The starting design is an antibody Fv that sits against a short helix and the following loop of a bacterial Trm112 family protein. The structures and binding outcomes described here are computational estimates, and none has been measured.

Starting design: VH: EVQLVQSGAEVKKPGASVKVSCKASGYTFNDYFTHWVRQAPGQGLEWIGGIFPKFGLKKYRQKFQGRVTMTADTSTSTVYMELSSLRSEDTAVYYCAREYDDPYSVLDRSYLDVWGQGTLVTVSS VL: DVQVTQSPSSLSASVGDRVTITCRSSQSFSSDLGSLLLSWYLHKPGKAPQLLIYEASNRASGVPDRFSGSGSGTDFTLTISSLQPEDFATYYCMQSSRLLYTFGQGTKVEIK

Target sequence: MPTVAPDLVEILICPETKQPVRLMNAAELSRLNERIRGGALRNRGGGEVKQELAEALVREDGRVAYPVDDGIPVMLVEESIELG

Here is the predicted structure of the unmutated complex.
Amino acid sequence: MPTVAPDLVEILICPETKQPVRLMNAAELSRLNERIRGGALRNRGGGEVKQELAEALVREDGRVAYPVDDGIPVMLVEESIELG
Amino acid sequence: EVQLVQSGAEVKKPGASVKVSCKASGYTFNDYFTHWVRQAPGQGLEWIGGIFPKFGLKKYRQKFQGRVTMTADTSTSTVYMELSSLRSEDTAVYYCAREYDDPYSVLDRSYLDVWGQGTLVTVSS
Amino acid sequence: DVQVTQSPSSLSASVGDRVTITCRSSQSFSSDLGSLLLSWYLHKPGKAPQLLIYEASNRASGVPDRFSGSGSGTDFTLTISSLQPEDFATYYCMQSSRLLYTFGQGTKVEIK
């Protein structure tokens, strides 16, 4: 399975706040996927999040996650997920 | 046109604090990181930290954590750097500088494209 | 923390000489992505630092053609093809990483 390049993650920033991002760890990802499995999760653009994520990036402040799709970060605010 | 103008020179005693201002003009200051860099006599340039006023984001070099506070006043487009518990080795010229911003980039493309004129802070007993 | 080392620390040169300054970073990238994080500055006593080169190889506005930057990975070079009297100054490379900025120690270019 493709995974995101670590060197790329080191220079990615949130397009909204300019904060750096990092890979979610396994525990964080598991909790996010529990929410996805629970249904009714919507991204910030209002779209339903139906598929569990193999990878995601979390913003430095811990409030927003960006999905990674087949090793490709989806760095769009409307595709991001609020983490609370 | 795009300018950063800093406050005037300061003379301080050890243990005091200093607050240096950096007023921006010619651009939307709230949308840019502003950084502080100093140069002590006989030394190179040293990054201190930066502030992004729009979101109140601040980042400091570890060495200065606990002694430096950066704030912004959006109504006057001014950034402040306060350095406390001053020592003689804090004698330096302090510069503010604007970080280049590309609003469409998701990659960190950071460099300091506009600089203030510098503020000499002298710490002596 | 990323460490950035310049070479040489100082040099003496004459007007018209070709000058080469190198910058080495402790942080390596597997691609040219590191070049986006590397910039060069000119600094004269009593004046503010001035951006010369951004993203390793792009000249800033108003910077003469005699200045050029190159390199990738951990090794970067600033070249002045024909030194002019106004070029006697101290030169710094800087690398950013995750909102932390690190300057090299500087290279002083003096009149021979």
């Amino acid at each position: 399975m493709p995974t995101v390049a670590p060197d790329l993650v080191e220079i990615l920033i949130c397009p909204e706040t300019k904060q750096p991002v990092r890979l979610m760890n396994a525990a964080e990802l598991s909790r996010l996927n529990e929410r996805i499995r629970g249904g009714a999760l919507r991204n910030r653009g209002g779209g339903e999040v139906k598929q569990e994520l193999a990878e995601a990036l979390v913003r430095e402040d811990g409030r927003v996650a960006y999905p990674v799709d087949d090793g490709i970060p989806v760095m769009l605010v409307e595709e991001s997920i609020e983490l609370g | 046109e795009v300018q950063l103008v800093q406050s005037g020179a300061e003379v301080k005693k050890p243990g005091a604090s200093v607050k240096v201002s950096c007023k921006a003009s010619g651009y939307t200051f709230n949308d840019y990181f502003t950084h502080w860099v100093r140069q002590a006599p006989g030394q190179g340039l040293e990054w201190i930290g930066g502030i992004f006023p729009k979101f109140g984001l601040k980042k400091y070099r570890q060495k200065f954590q606990g002694r430096v506070t950066m704030t912004a006043d959006t109504s006057t487009s001014t950034v402040y750097m306060e350095l406390s518990s001053l020592r003689s080795e804090d004698t330096a010229v302090y510069y503010c500088a604007r970080e280049y911003d590309d609003p469409y980039s998701v990659l960190d493309r950071s460099y300091l494209d506009v600089w203030g004129q510098g503020t000499l802070v002298t710490v002596s007993s | 923390d990323v460490q950035v080392t310049q070479s040489p620390s100082s040099l003496s040169a004459s007007v018209g000489d070709r000058v080469t300054i190198t910058c080495r970073s402790s942080q390596s990238f597997s691609s040219d992505l590191g070049s986006l994080l590397l910039s060069w500055y000119l600094h004269k006593p009593g004046k503010a630092p001035q951006l010369l080169i951004y993203e390793a190889s792009n000249r800033a506005s108003g910077v003469p053609d005699r200045f050029s930057g190159s390199g990738s990975g951990t090794d970067f070079t600033l070249t002045i093809s024909s030194l002019q009297p106004e070029d006697f100054a101290t030169y710094y490379c800087m690398q950013s990483s995750r909102l932390l900025y690190t300057f090299g120690q500087g290279t002083k270019v003096e009149i021979k």

Numbering is sequential along each chain and follows no antibody scheme. Binder residues are labelled heavy or light, and residues with neither label belong to the target.

Light Phe29, Leu33 and Leu37 from CDR-L1 join heavy Leu107 from CDR-H3 around the target's Ile11, at the end of the helix. CDR-H3 also forms main-chain hydrogen bonds with Ile11 and Ile13. Further along, CDR-H2 lies over the loop from Glu16 to Gln19, and CDR-L3 meets Pro20. Salt bridges link heavy Asp101 to Lys18, heavy Lys59 to Glu60, and light Arg98 to Glu10.

The first candidate is light L33I, which changes a leucine resting on Leu8 and Ile11 of the target helix. All told, the L33I variant is predicted to bind the target more weakly than the starting design, and it is dropped. The isoleucine still reaches both residues and adds Asp7, while light Arg98 gains packing against Glu10, so the contacts do not explain the loss. Branching closer to the backbone may simply fit this spot less well.

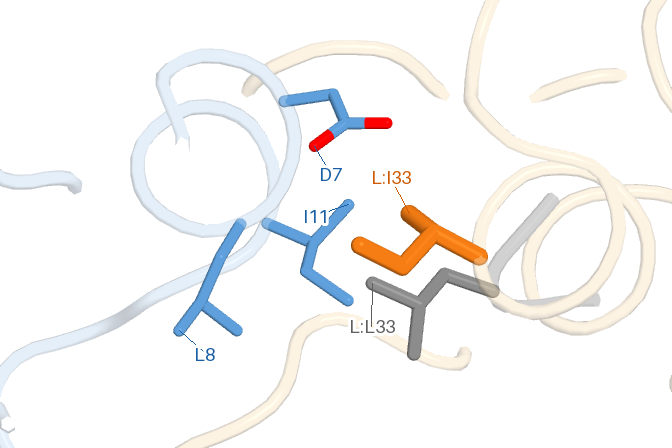
Light L33I beside the target's Asp7, Leu8 and Ile11, with the old side chain in gray, the new one in orange and target residues in blue. Each close-up shows one of several predicted models, with close polar atoms joined by dashes; some don't hold up in repeat predictions, and the text doesn't count them.

Here heavy D102N is examined, at a CDR-H3 aspartate that only grazes Lys18. Predicted binding to the target is diminished by it, so the aspartate stays. The asparagine makes the same marginal contact. One possible reason is that a negative charge near a lysine helps even without a salt bridge, and the neutral amide gives up that attraction.

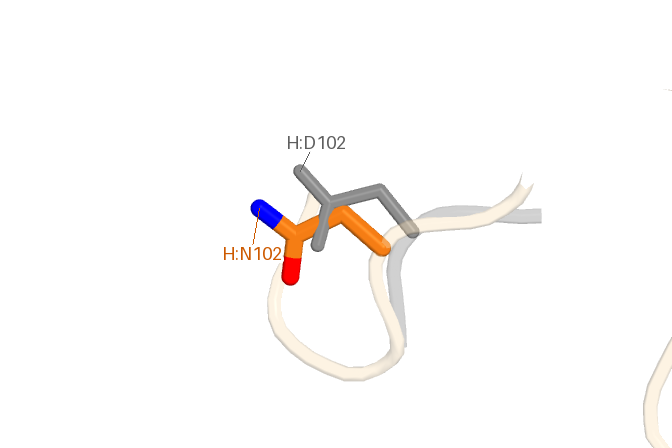
Heavy D102N, with no target residue near enough to be drawn.

Heavy L107E puts an acid in place of the CDR-H3 leucine that lies against Ile11. Relative to the best design so far, it greatly weakens the modelled association with the target and is discarded. The variant has no reliable docked position from which to read new contacts. A carboxylate is costly to strip of water, and it probably cannot stand in for leucine among the nonpolar side chains around Ile11.

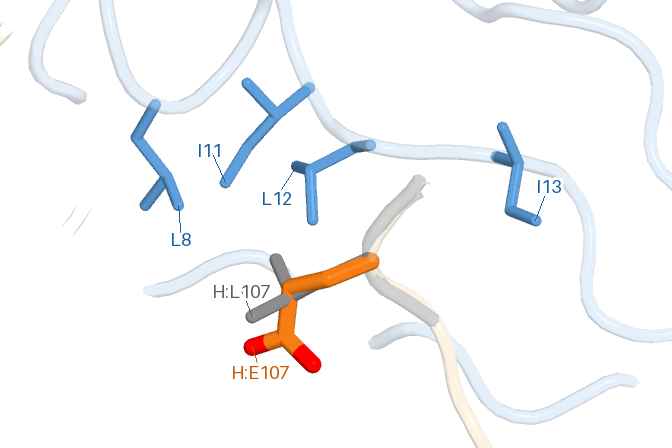
Heavy L107E with the target's Leu8, Ile11, Leu12 and Ile13.

Light S30N alters a serine that hydrogen-bonds to Asp7 through both its backbone and its side chain. Its computed effect on binding is a probable wash, and the serine is kept. The asparagine retains only the backbone bond, while the backbone of heavy Asp102 picks up a bond to Lys18. Either the serine's hydroxyl contributes little or the gain elsewhere offsets its loss.

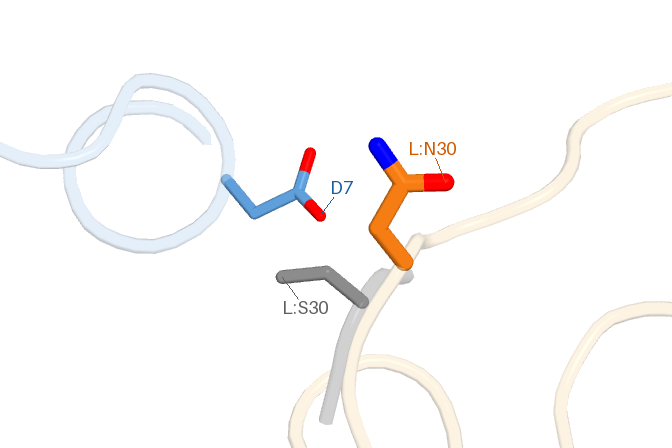
Light S30N next to the target's Asp7.

The heavy F33E + light F29A variant is built from the best design so far, in which heavy Phe33 brushes Lys18 and light Phe29 lies on Asp7 and Ile11. Toward the target, it is predicted to be much the weaker binder, and neither change is kept. Its placement on the target becomes uncertain. Removing a ring from the Ile11 cluster is a plausible cause, but the new glutamate could also contribute, and this pair cannot separate the two.

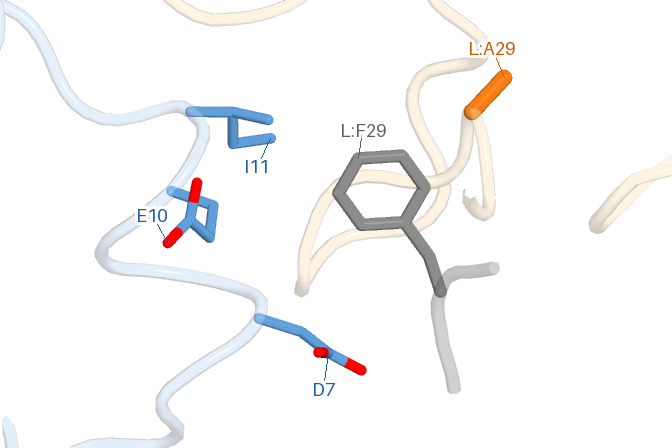
Light F29A, overlaid on the earlier design's pose, with the target's Asp7, Glu10 and Ile11.

Light F29L, made alone, replaces that same ring over Asp7 and Ile11 with leucine. All told, the F29L variant is expected to bind the target far more weakly, and the phenylalanine remains. Again no dependable bound arrangement emerges. Since leucine is also hydrophobic, the position seems to need the size or flat face of the ring. That would fit the alanine result too, without clearing heavy F33E of a part in it.

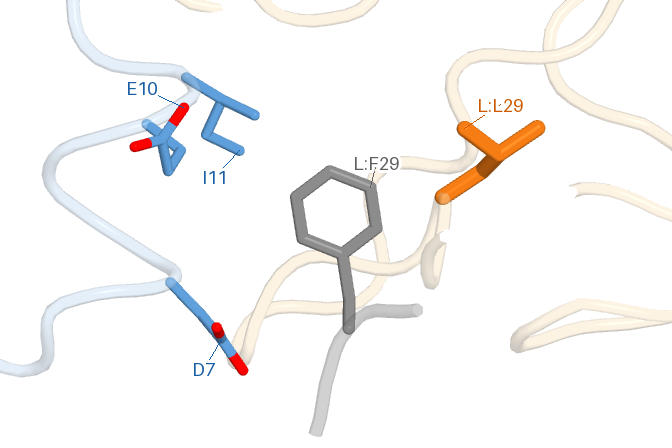
Light F29L, overlaid on the earlier design's pose, with the target's Asp7, Glu10 and Ile11.

Next heavy F55R is examined, at a CDR-H2 phenylalanine that covers Glu16 and Thr17. Computed binding to the target is sharply diminished by it, and the change is set aside. Although arginine could in principle pair with Glu16, the variant cannot be placed with confidence. Its long, charged side chain may be hard to accommodate against this loop, but there are no contacts to confirm that.

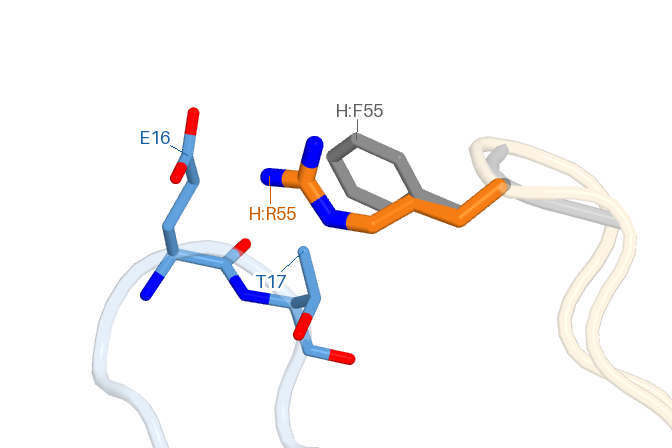
Heavy F55R, overlaid on the earlier design's pose, with the target's Glu16 and Thr17.

Heavy F55N + D108N changes the ring over Glu16 and Thr17 together with a CDR-H3 aspartate that leans on Ile11 and bonds to it backbone to backbone. Relative to the best design so far, the pair does not appreciably alter the predicted association and is not adopted. Heavy Asn55 hydrogen-bonds to the backbone of Thr17, and heavy Asn108 keeps the main-chain bond but loses the packing. Elsewhere, heavy Phe33 and Leu57 settle against Lys18, and heavy Val106 against Leu12. A ring at heavy 55 thus appears replaceable, at least in this pairing, which suggests that the earlier loss owes something to arginine itself.

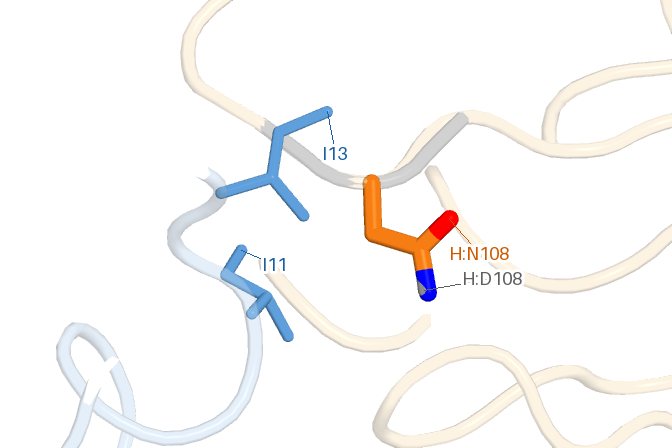
Heavy D108N with the target's Ile11 and Ile13.

Heavy Y104G removes the side chain of a CDR-H3 tyrosine that has no consistent contact with the target. The modelled effect on binding is a probable improvement, and this becomes the best design so far. The glycine only skims Pro15, but nearby heavy Val106 now rests on Leu12. The benefit is likely indirect: less bulk, or glycine's wider range of backbone angles, may let the loop seat more comfortably.

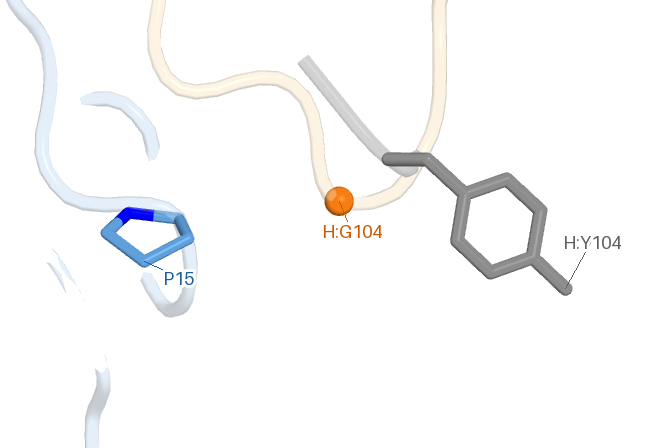
Heavy Y104G near the target's Pro15.

The heavy F33Y + V106Y variant is built on that design. Going in, heavy Phe33 has no stable contact, while heavy Val106 touches Leu12, Pro15 and Met75 and pairs its backbone with that of Ile13. Toward the target, the variant is the stronger predicted binder, and both changes are carried forward. Heavy Tyr33 lies against Lys18. Heavy Tyr106 gives up Pro15 but keeps Leu12, Met75 and the Ile13 bond. The gain could come from the added Lys18 contact, from a broader ring on the nonpolar patch, or from both, as neither change is tested alone.

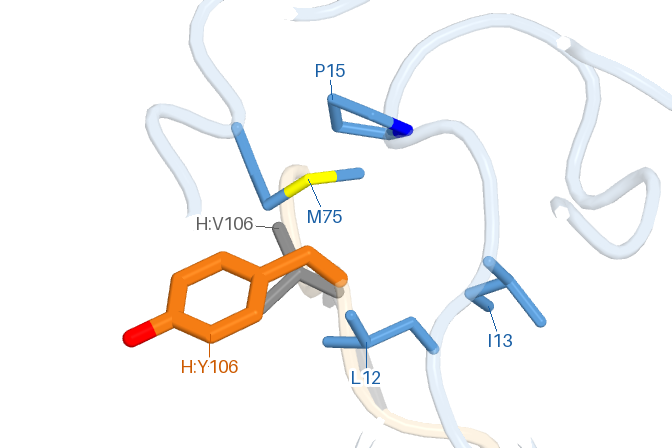
Heavy V106Y with the target's Leu12, Ile13, Pro15 and Met75.

Light L99K changes a CDR-L3 leucine that sits on Pro20. All told, the L99K variant is computed to bind the target more strongly, and it becomes the best design so far. The lysine holds on to Pro20 and also runs alongside Lys18, which gains a hydrogen bond from the backbone of heavy Asp102. Two lysines might be expected to repel, but the long hydrocarbon stem can probably supply packing while the charged tip reaches water.

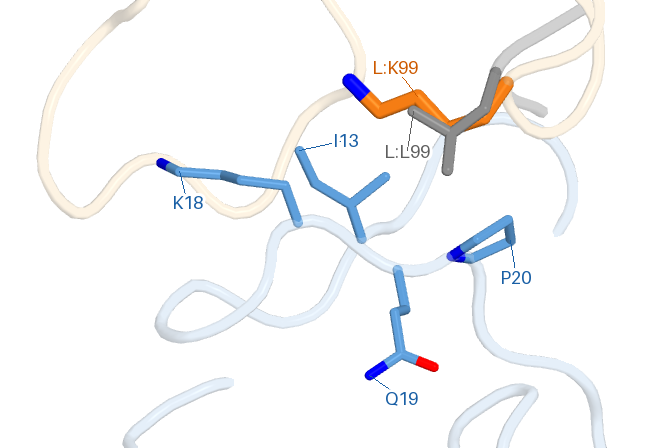
Light L99K with the target's Ile13, Lys18, Gln19 and Pro20.

Here light L33Y is examined, returning to the leucine on Leu8 and Ile11. Predicted binding to the target is essentially unaffected by it, so the leucine stays. The tyrosine touches Asp7, Leu8 and Ile11, just as isoleucine does in the first candidate. The same partners with different outcomes suggest that shape matters here, with room for a larger side chain, although the two changes are made in different backgrounds.

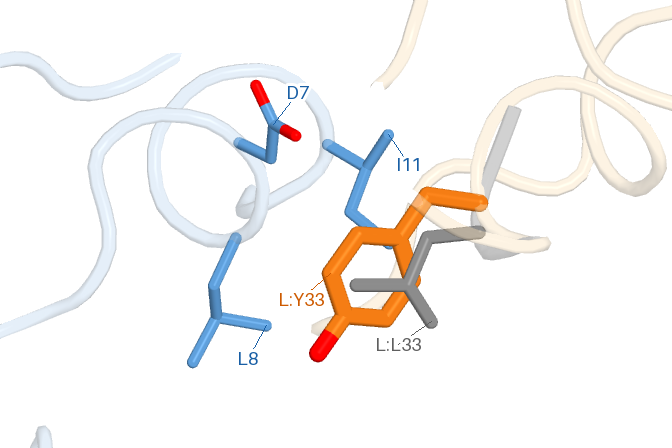
Light L33Y with the target's Asp7, Leu8 and Ile11.

Light R98E reverses the charge of a CDR-L3 arginine that, at this stage, lies on Pro20 and hydrogen-bonds to the backbone of Val21. Relative to the best design so far, it weakens the computed association with the target and is not retained. The glutamate keeps the Pro20 contact but loses the Val21 bond, and a new hydrogen bond from light Gln27 to Glu10 does not make up the difference. The likely reasons are that glutamate cannot donate to a backbone carbonyl and that it brings a like charge near Glu10.

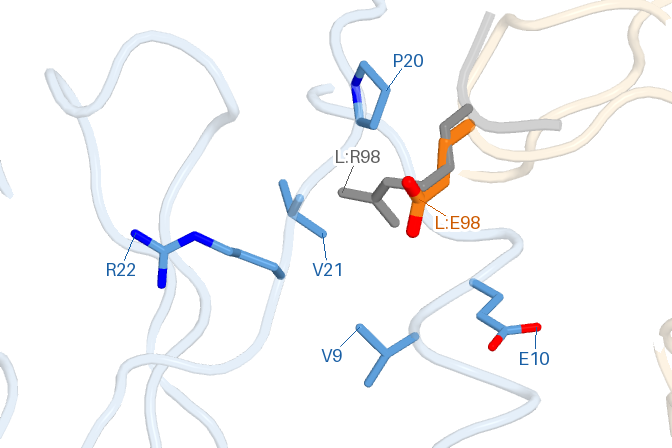
Light R98E with the target's Val9, Glu10, Pro20, Val21 and Arg22.

Heavy L107Q swaps the leucine on Ile11 for a neutral, polar side chain. The predicted effect on binding is a probable impairment, and a large one, so the leucine is kept. The binder shifts on the target, leaving the glutamine off Ile11 and only faintly in touch with Asp61. Since glutamate and glutamine both fare badly, the common cause is probably the loss of hydrophobic packing, more than charge.

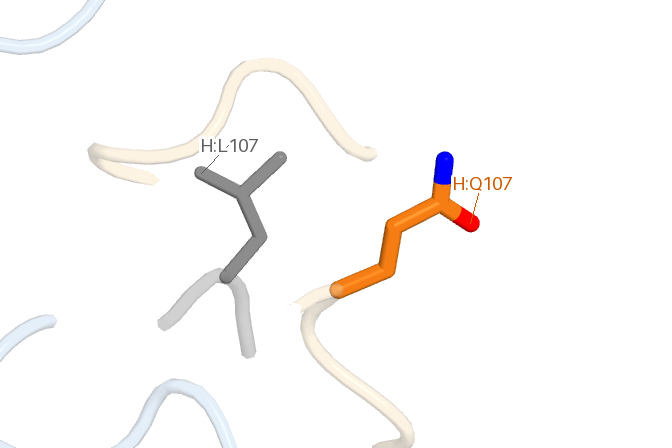
Heavy L107Q, with the earlier binder overlaid on the variant's pose and no target residue near enough to be drawn.

The heavy D101N variant is built from the best design so far, where this CDR-H3 aspartate forms a salt bridge with Lys18. Toward the target, it is modelled as neither stronger nor weaker, and the aspartate remains. The asparagine hardly reaches Lys18, but the backbone of heavy Ser105 gains a hydrogen bond to that lysine. The new bond may compensate, or the salt bridge may be worth little once the cost of shedding water is paid.

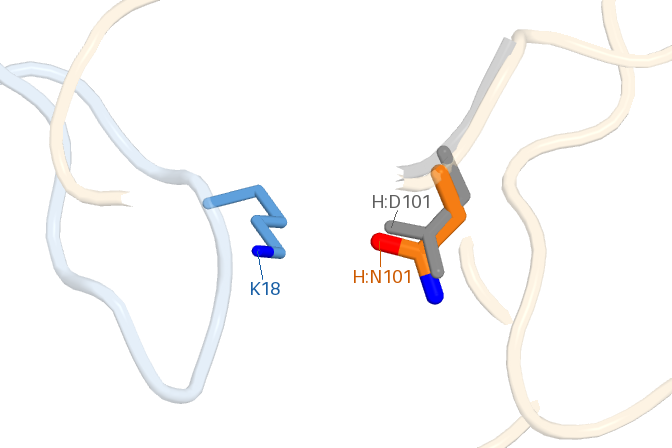
Heavy D101N beside the target's Lys18.

Heavy Y106R replaces the tyrosine that covers Leu12 and Met75 and shares a main-chain hydrogen bond with Ile13. All told, the Y106R variant is predicted to bind the target more weakly, and it is dropped. The arginine preserves the Ile13 bond and the Met75 contact but loses Leu12. This nonpolar patch seems better served by an uncharged side chain such as valine or tyrosine, either of which can reach Leu12.

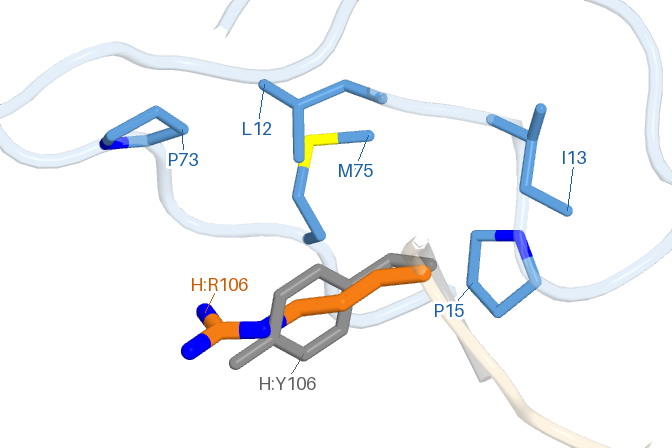
Heavy Y106R with the target's Leu12, Ile13, Pro15, Pro73 and Met75.

Now heavy F52Y is examined, at a CDR-H2 ring that starts out on Lys18 and by this point rests on Thr17. Expected binding to the target is about the same with it, and the phenylalanine stays. The tyrosine also lies against Thr17 and forms no new hydrogen bond with the target, so the ring they share probably does the work.

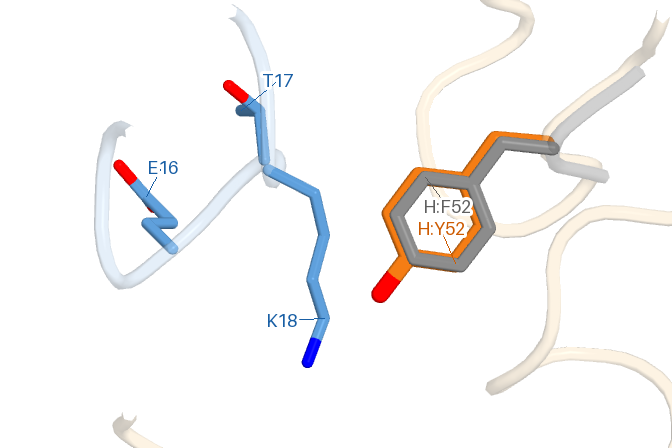
Heavy F52Y with the target's Glu16, Thr17 and Lys18.

Light S31M puts a longer, nonpolar side chain in place of a CDR-L1 serine in glancing contact with Asp7. Relative to the best design so far, it leaves the modelled association essentially unaltered and is not taken up. The methionine finds no lasting partner on the target, which suggests that this position lies at the rim of the interface.

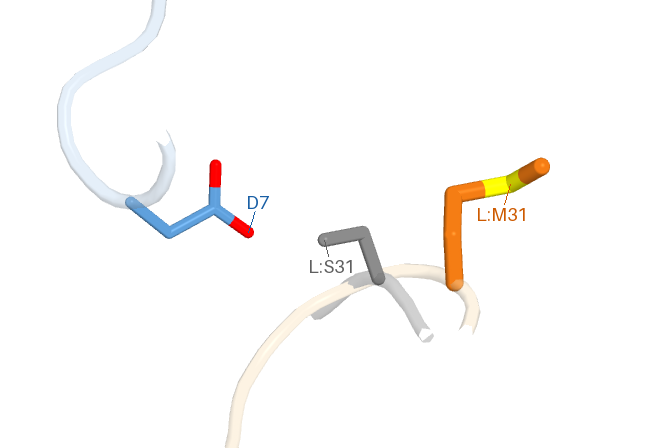
Light S31M near the target's Asp7.

The best design overall carries heavy F33Y + Y104G + V106Y and light L99K. It is predicted to bind far better than the starting design, and its interface is modelled with confidence.

Final design: VH: EVQLVQSGAEVKKPGASVKVSCKASGYTFNDYYTHWVRQAPGQGLEWIGGIFPKFGLKKYRQKFQGRVTMTADTSTSTVYMELSSLRSEDTAVYYCAREYDDPGSYLDRSYLDVWGQGTLVTVSS VL: DVQVTQSPSSLSASVGDRVTITCRSSQSFSSDLGSLLLSWYLHKPGKAPQLLIYEASNRASGVPDRFSGSGSGTDFTLTISSLQPEDFATYYCMQSSRKLYTFGQGTKVEIK

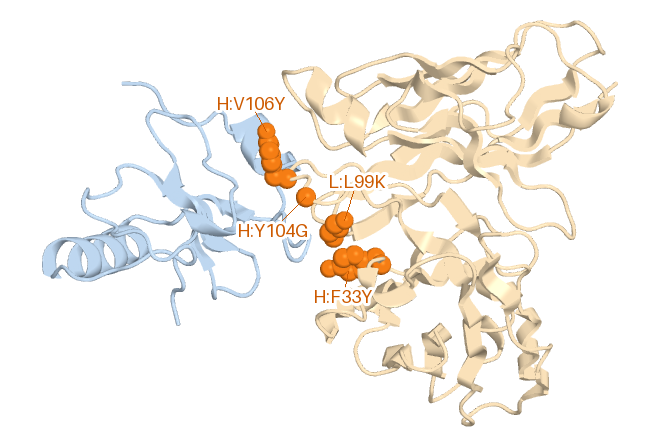
The whole final complex, with the target in pale blue, the binder in pale orange and the side chains that differ from the start as orange spheres.

Against this target, the predictions favor above all a hydrophobic enclosure for Ile11, with leucine at heavy 107 and phenylalanine at light 29, supported by light Leu33 and Leu37. Beside it, the favored CDR-H3 keeps its main-chain bonds from heavy 106 to Ile13 and from heavy 108 to Ile11, and has glycine at heavy 104. Tyrosines at heavy 106 and heavy 33 are favored as a pair. The first covers Leu12 and Met75, while the second lies on Lys18 and, in the final model, hydrogen-bonds to the backbone of Thr17.

Along the target loop, the predictions prefer arginine at light 98 to bond with the Val21 backbone, lysine at light 99 to span Lys18 and Pro20, and aspartate at heavy 102 near Lys18. They leave some latitude at light 30 and 31 and at heavy 52 and 101, where the changes tried make little difference. They weigh most heavily against a polar or charged residue at heavy 107, a smaller aliphatic one at light 29, and arginine at heavy 55. Less severely, they also disfavor isoleucine at light 33, asparagine at heavy 102, arginine at heavy 106 and glutamate at light 98.